Mutating a minibinder against an adenylyltransferase domain protein

The target is an aminoglycoside adenylyltransferase domain-containing protein from Saccharopolyspora shandongensis.

Target sequence: MRGPAPGRLGLDPEPDRLRAWNLDQLNGHWRSWAEKSLSRKPPRKPLLPAHHVALARVLCPPRLHCTIATGQVITKESATEYALDTFAARWHPLIRMALAHRTGEPAPGGSPEPSELPRLAGEFTLELIADADHS

Starting binder: PPRDFDRPLSEAEIEAIIEEILAENAAYIAAARARVEADDDADEEELEEQERDLRENLAYDQISDVAFEILRHGRVPSFFPGARRGRRRLRELR

Here is the predicted structure of the unmutated complex.
């Protein structure tokens, strides 16, 4: 007998499984995305502006980081505050710009240039992943 | 249709939400591609690569949002976006 399906019998410890799942997401999908953001040549005919893609996605890894660090699952609305409380001040202009993009507000003063946003998002995400691995 | 996470959703209801996400994304991507293809010098391989990436990333983000909303209400979704089932669904996008 191969054993019961996970979760149906309540045999898996939820905190360890949740933490491992979030690490897997960071080290798989998000690392791959970050590395592509750092290395890819911009397409000649973009379907979407690359900086909009970066801004739309950059607050997703902080949500995972919070669960790894604290065991709590937070909302996307709370992810911005968590990121500002957790990561170095050098990243705060990027994080605030991502919030403004999400809410349809103008970019704050002192925001990075749009052409730098894919690189900054990739670098931030890789730094976040490295920090989560040391937890 | 509204996505009400304040109550438990059946496996069938969750699957329907995922199928709705995939259909909406397919329509969005098709419209974006059509605007670019109207240009005579569009590169088909470049467009196909972008379409695959966009399809994967949009679905990943939206399905992850569903999974986290279920988790935030104290339930465990049968489909984690990074789990084998969730990854298979994402790879089935075209």
């Amino acid at each position: 007998m191969r054993g019961p399906a996970p979760g149906r019998l309540g045999l898996d410890p939820e905190p360890d499984r949740l933490r491992a799942w979030n690490l897997d997401q960071l080290n798989g999908h998000w690392r791959s995305w970050a590395e592509k953001s750092l290395s890819r040549k911009p397409p000649r005919k973009p379907l979407l502006p690359a900086h909009h893609v970066a801004l739309a996605r950059v607050l997703c890894p902080p949500r995972l980081h919070c669960t790894i660090a604290t065991g709590q699952v937070i909302t996307k609305e709370s992810a911005t505050e968590y990121a500002l409380d957790t990561f170095a001040a050098r990243w705060h202009p990027l994080i605030r710009m991502a919030l403004a993009h999400r809410t349809g507000e103008p970019a704050p003063g002192g925001s990075p240039e749009p052409s730098e946003l894919p690189r900054l998002a990739g670098e931030f995400t890789l730094e976040l992943i490295a920090d989560a691995d040391h937890s | 249709p509204p996505r009400d996470f304040d109550r438990p959703l059946s496996e069938a209801e969750i699957e329907a939400i995922i199928e709705e996400i995939l259909a909406e994304n397919a329509a969005y991507i098709a419209a974006a591609r059509a605007r670019v293809e109207a240009d005579d010098d569009a590169d088909e391989e470049e467009l196909e690569e972008q379409e695959r990436d966009l399809r994967e990333n949009l679905a990943y983000d939206q399905i992850s949002d569903v999974a986290f909303e279920i988790l935030r209400h104290g339930r465990v979704p049968s489909f984690f976006p990074g789990a084998r089932r969730g990854r298979r669904r994402l790879r089935e996008l075209r």

Every structure and binding outcome here comes from computation, and none has been measured.

1. In the binder's second helix, F68 lies against target W21, R63, L64 and V73, and R72 against target V73 and T75. How does F68D/R72D look for binding? Prediction: poor; binding deteriorates. D68 forms a salt bridge with target R63 but leaves W21 and L64, D72 loses touch, and the binder shifts. A charge pair probably cannot replace large side chains covering this mostly nonpolar patch.

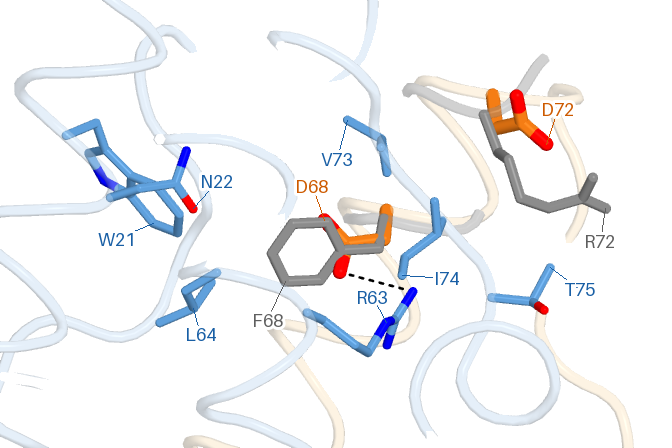
F68D/R72D near target W21, R63 and V73, with old side chains gray, new ones orange and target residues blue. Each close-up shows one of several predicted models, with close polar atoms joined by dashes; the text follows the consensus of the predictions, so the two can differ.

2. Binder Q50, in the second helix, nestles against target loop residues P43, P46 and L47 and hydrogen-bonds to the backbone of K45 and L47. Binder G82, in the third helix, grazes target Q25. Is Q50F/G82Q a poorer binder than the working design, still the starting sequence? Prediction: yes, a poorer binder. F50 meets target L47 and P49, Q82 holds nothing, and the binder moves. A phenyl ring cannot make those hydrogen bonds, which may explain the loss.

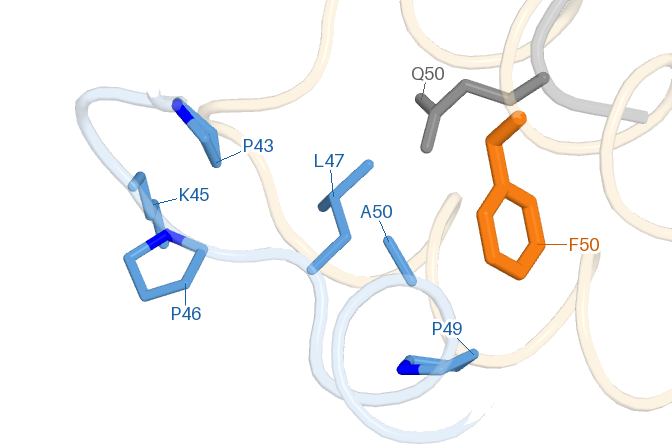
Q50F beside target P43, K45, L47 and P49.

3. Binder D39, in the loop after the first helix, pairs with target K45. Binder N57, in the second helix, hydrogen-bonds to target R57. True or false: D39P/N57Q would cost the binder some binding. Prediction: false; binding is retained. Both polar links go, though Q57 still touches target R57. The binder shifts, and its E37 and A38 form backbone hydrogen bonds with target K45, perhaps compensating.

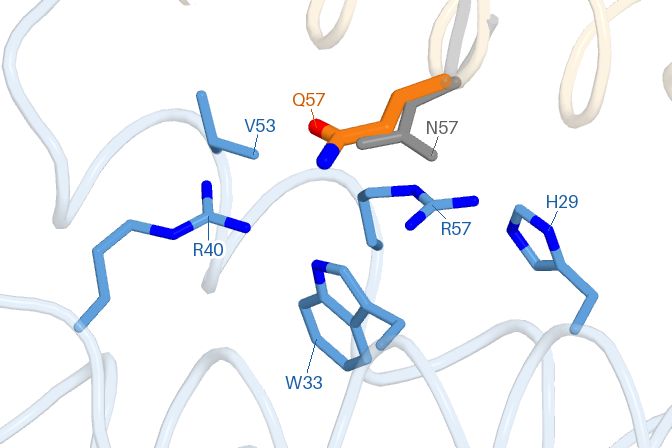
N57Q near target W33 and R57.

4. Binder N57 again starts bonded to target R57, while L71, late in the second helix, rests on target L18. Is N57R/L71Y worse at binding than the working design? Prediction: no, it is about equivalent. The new arginine lies against target V53 and R57 despite the like charge, and Y71 reaches target L18 and V73. Added surface contact may offset the repulsion.

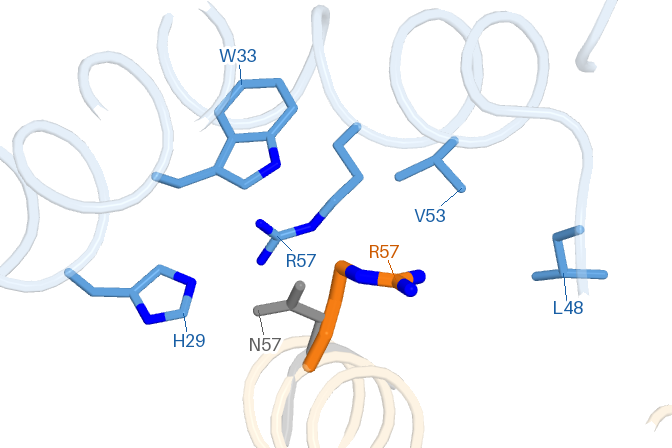
N57R near target V53 and R57.

5. Binder V36, in the first helix, touches target K45 and L47, the residues whose backbone binder Q50 holds. Does V36A/Q50L lose affinity? Prediction: yes, affinity is lost. A36 falls out of contact, and L50 keeps only target L47, without hydrogen bonds. Both mutations loosen the hold on the same target loop, so either could be responsible.

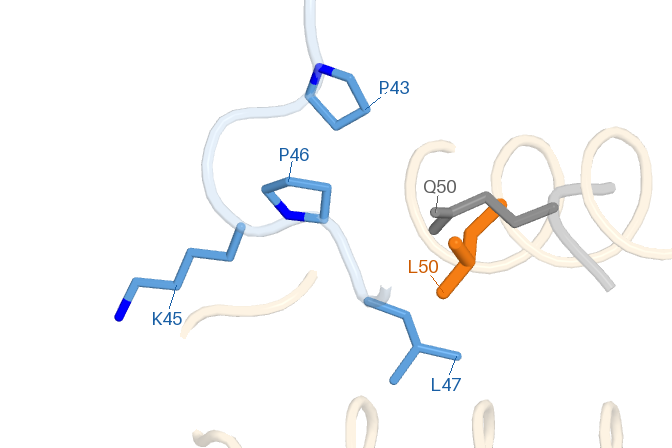
Q50L beside target P43, K45, P46 and L47.

6. Binder D43, in the loop, brushes target R44, and binder L47, in the second helix, brushes target K45 and L47. How does D43E/L47E look for binding? Prediction: unfavorable; binding weakens. Neither glutamate makes lasting contact, and binder D41 loses its salt bridge to target R44. Such light original contacts explain little, though the leucine may help shape this end of the binder.

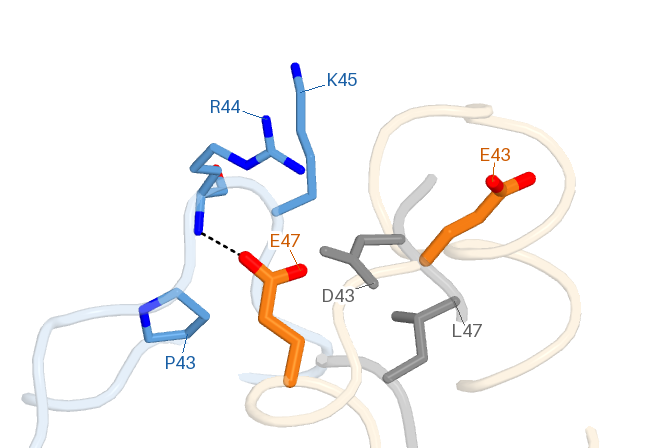
D43E/L47E near target R44 and K45, with the old binder laid onto the new pose.

7. Along the binder's second helix, D53 forms a salt bridge with target R40, and D61 with target R57. Is D53Q/D61Q a poorer binder than the working design? Prediction: yes, a far poorer one. Q53 disengages, while Q61 hydrogen-bonds to target R57 and the A56 backbone and touches C60. Neutral amides apparently cannot stand in for negative charge facing these arginines.

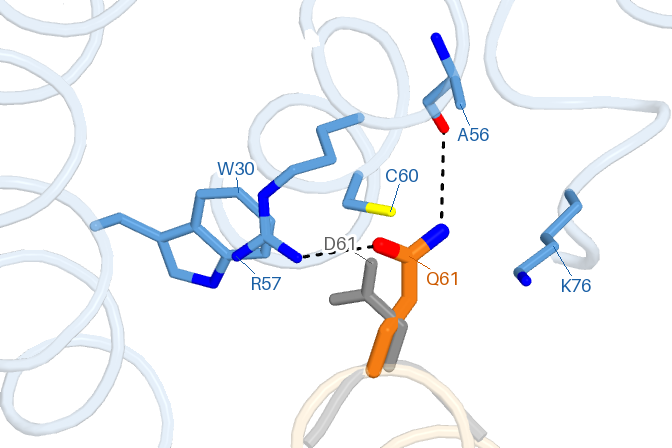
D61Q among target A56, R57 and C60.

8. Binder Y28, in the first helix, leans on target L48, and binder N57 bonds to target R57. True or false: Y28W/N57E would sacrifice some binding. Prediction: false; binding holds about level. W28 only skims target L47 and L48. E57 hydrogen-bonds to target W33 and pairs with R40, which binder E49 releases. These gains and losses may cancel.

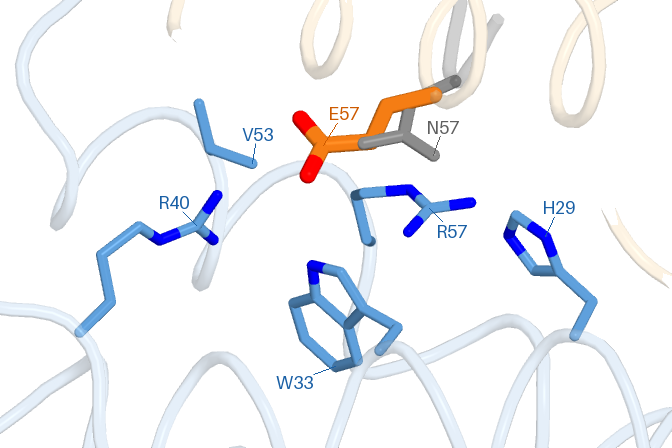
N57E among target W33, R40 and R57.

9. Binder A42, in the loop, has no lasting target contact, and binder L47 sits lightly against target K45 and L47. Is A42L/L47Q worse at binding than the working design? Prediction: yes, much worse. The variant cannot be placed reliably on the target, so no new contacts can be read. Both polar replacements of binder L47 accompany losses, hinting at a structural role, but neither is tested alone.

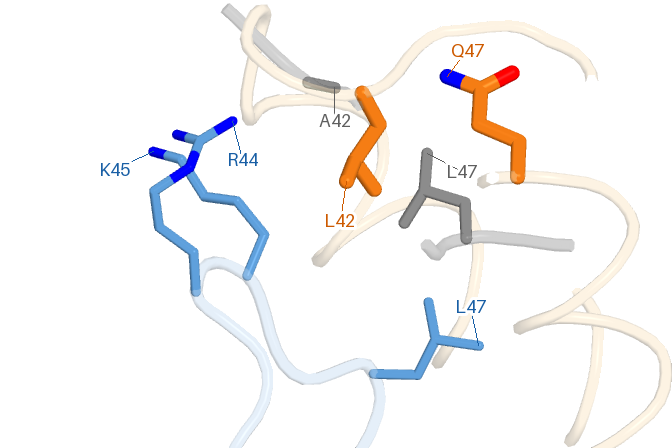
A42L/L47Q near target R44, K45 and L47, with the variant laid onto the earlier design's pose.

10. Binder D39 pairs with target K45, while S64, in the second helix, makes no steady contact. Does D39E/S64I lose affinity? Prediction: no, it gains affinity. E39 keeps the salt bridge, and I64 settles against target W21 and C60. Filling a nonpolar gap is the likelier cause, although the mutations are not separated. This variant becomes the working design.

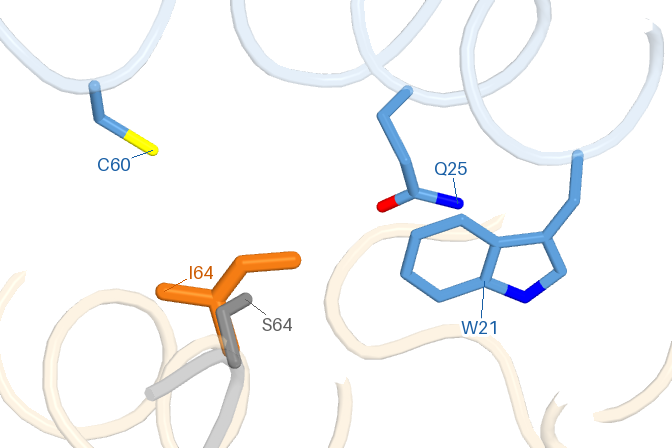
S64I beside target W21 and C60.

11. Binder R33, in the first helix, grazes target L47. Binder V76, in the loop after the second helix, now rests against target R17, L18 and W21. How does R33E/V76L look for binding? Prediction: unremarkable, with binding essentially unchanged. Each new side chain keeps its predecessor's contacts, suggesting that charge matters little at 33 and that leucine fits as valine does at 76.

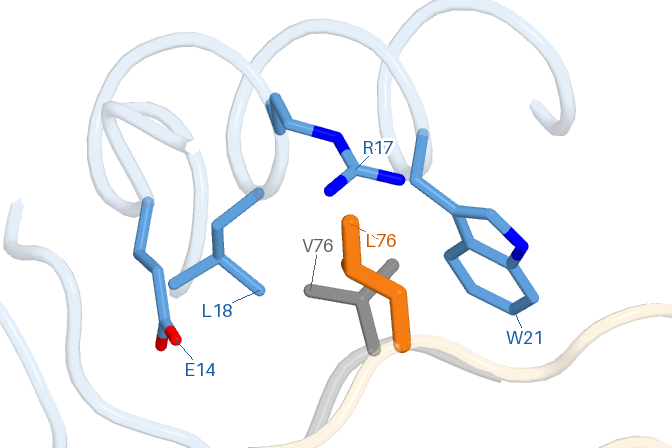
V76L against target R17, L18 and W21.

12. In the working design, binder D53 pairs with target K36 and R40, and binder D61 with target R57. Is D53W/D61Y a poorer binder? Prediction: yes, by a wide margin. W53 lies against target W33, R40 and V53, and Y61 against target A56, but their salt bridges are gone. As with the glutamines, the missing negative charge is the probable cause, and aromatic bulk does not make up for it.

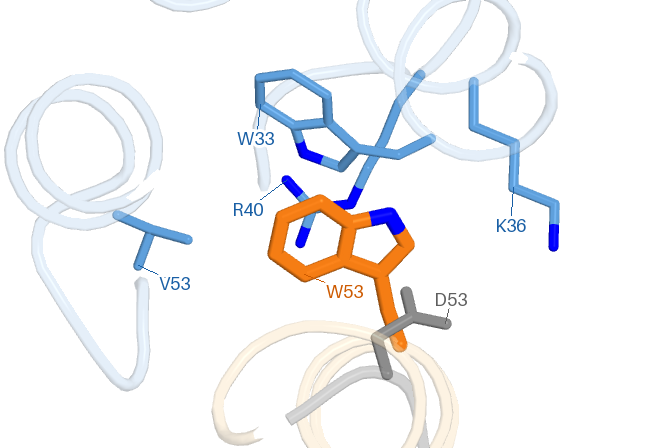
D53W among target W33, K36, R40 and V53.

13. Binder L71 now contacts target L18, W21 and V73, while binder G82 skims target Q25 and H29. True or false: L71A/G82F would cost some binding. Prediction: false; it gains binding. A71 only brushes target V73 and F82 has no steady contact, so their own contacts do not explain the gain. Binder F68 regains target W21 and V73, and binder R72 regains T75, so neighbors may seat better. This variant becomes the working design.

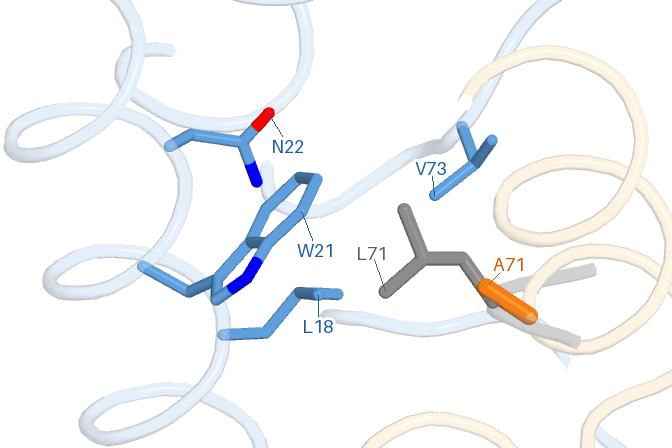
L71A near target L18, W21 and V73.

14. Binder R35, in the first helix, lightly touches target L47, and binder E49, in the second, forms a salt bridge with target R40. Is R35E/E49L worse at binding than the working design? Prediction: no, it is comparable. E35 is out of contact and L49 merely grazes target R40. That salt bridge seems dispensable, perhaps because binder D53 serves the same arginine.

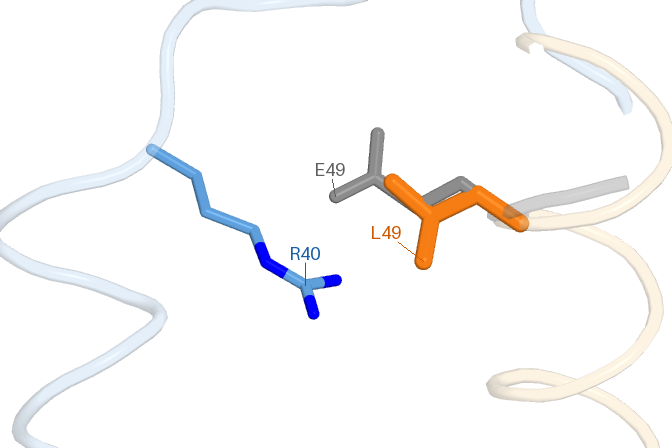
E49L beside target R40.

15. Binder N57 bonds to target R57. A turn along the helix, Y60 lies against target H29 and W30 and hydrogen-bonds to Q25 and W30. Does N57E/Y60I lose affinity? Prediction: no, affinity is roughly preserved. E57 touches target W33 and R57, and I60 keeps only target H29. The tyrosine's hydrogen bonds appear inessential, at least alongside E57.

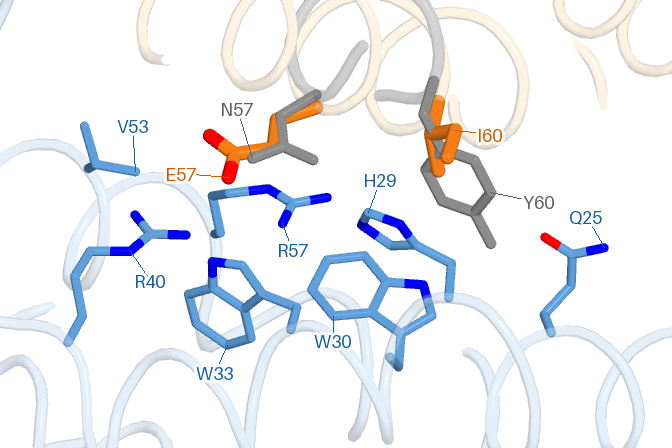
N57E/Y60I near target H29, W30, W33 and R57.

16. Binder D40, in the loop, brushes target K45. Binder E46, early in the second helix, lies against target P43 and R44 and hydrogen-bonds to the backbone of R44 and K45. How does D40I/E46R look for binding? Prediction: very poor; binding deteriorates sharply. No dependable placement emerges. Removing acids and adding an arginine beside this positive target loop plausibly breaks the hydrogen bonds and brings repulsion.

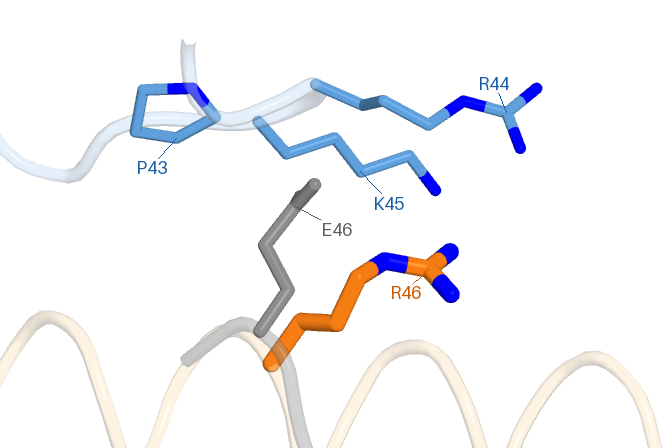
E46R beside target P43, R44 and K45.

17. Binder Q50 holds the backbone of target K45 and L47, and binder F80, in the third helix, covers target R17 and W21. Is Q50L/F80D a poorer binder than the working design? Prediction: yes, a poorer binder. L50 still fits against target P43, P46 and L47 but makes no hydrogen bonds, and D80 only grazes target Q25. The lost bonds and the lost aromatic cover on W21 may each contribute.

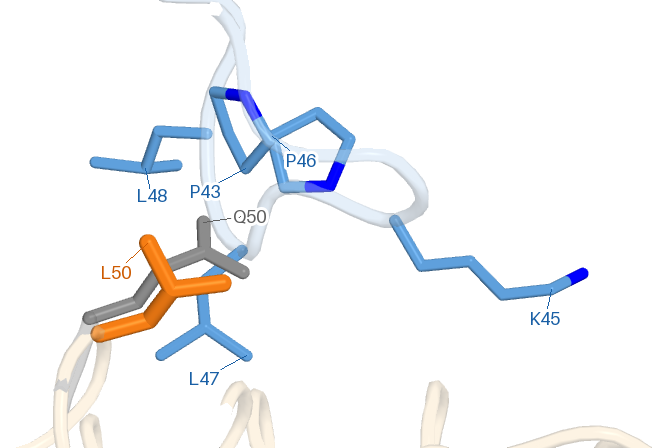
Q50L beside target P43, K45, P46 and L47.

The best design by predicted binding is that of trial 13, which carries D39E/S64I/L71A/G82F and has a confidently modelled interface.

Final binder: PPRDFDRPLSEAEIEAIIEEILAENAAYIAAARARVEAEDDADEEELEEQERDLRENLAYDQIIDVAFEIARHGRVPSFFPFARRGRRRLRELR

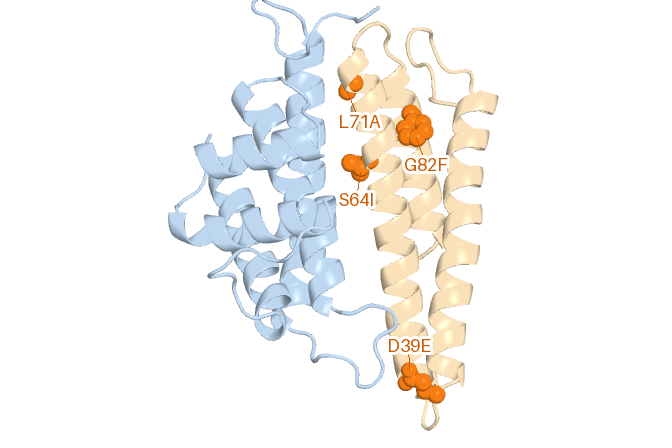
The final complex, with the target pale blue, the binder pale orange and side chains that differ from the start as orange spheres.

What does this target want from a binder? Since mutations come in pairs, the role of any single position is an inference. The predictions favor acids at binder 53 and 61, facing target R40 and R57; replacing them together with neutral or aromatic side chains is very costly. For the target loop from P43 to L47, they favor E46 and Q50, which hydrogen-bond to its backbone, with nonpolar V36 and L47 of the binder alongside. Around target W21 and V73, they favor hydrophobic cover from binder I64, F68 and F80, with R72 beside it, while a small residue suffices at 71.

Binder positions 33, 35, 49 and 57 appear tolerant. The predictions argue against a positive charge at 46, a nonpolar residue at 50, a polar one at 47, and aspartate in place of the phenylalanines at 68 and 80.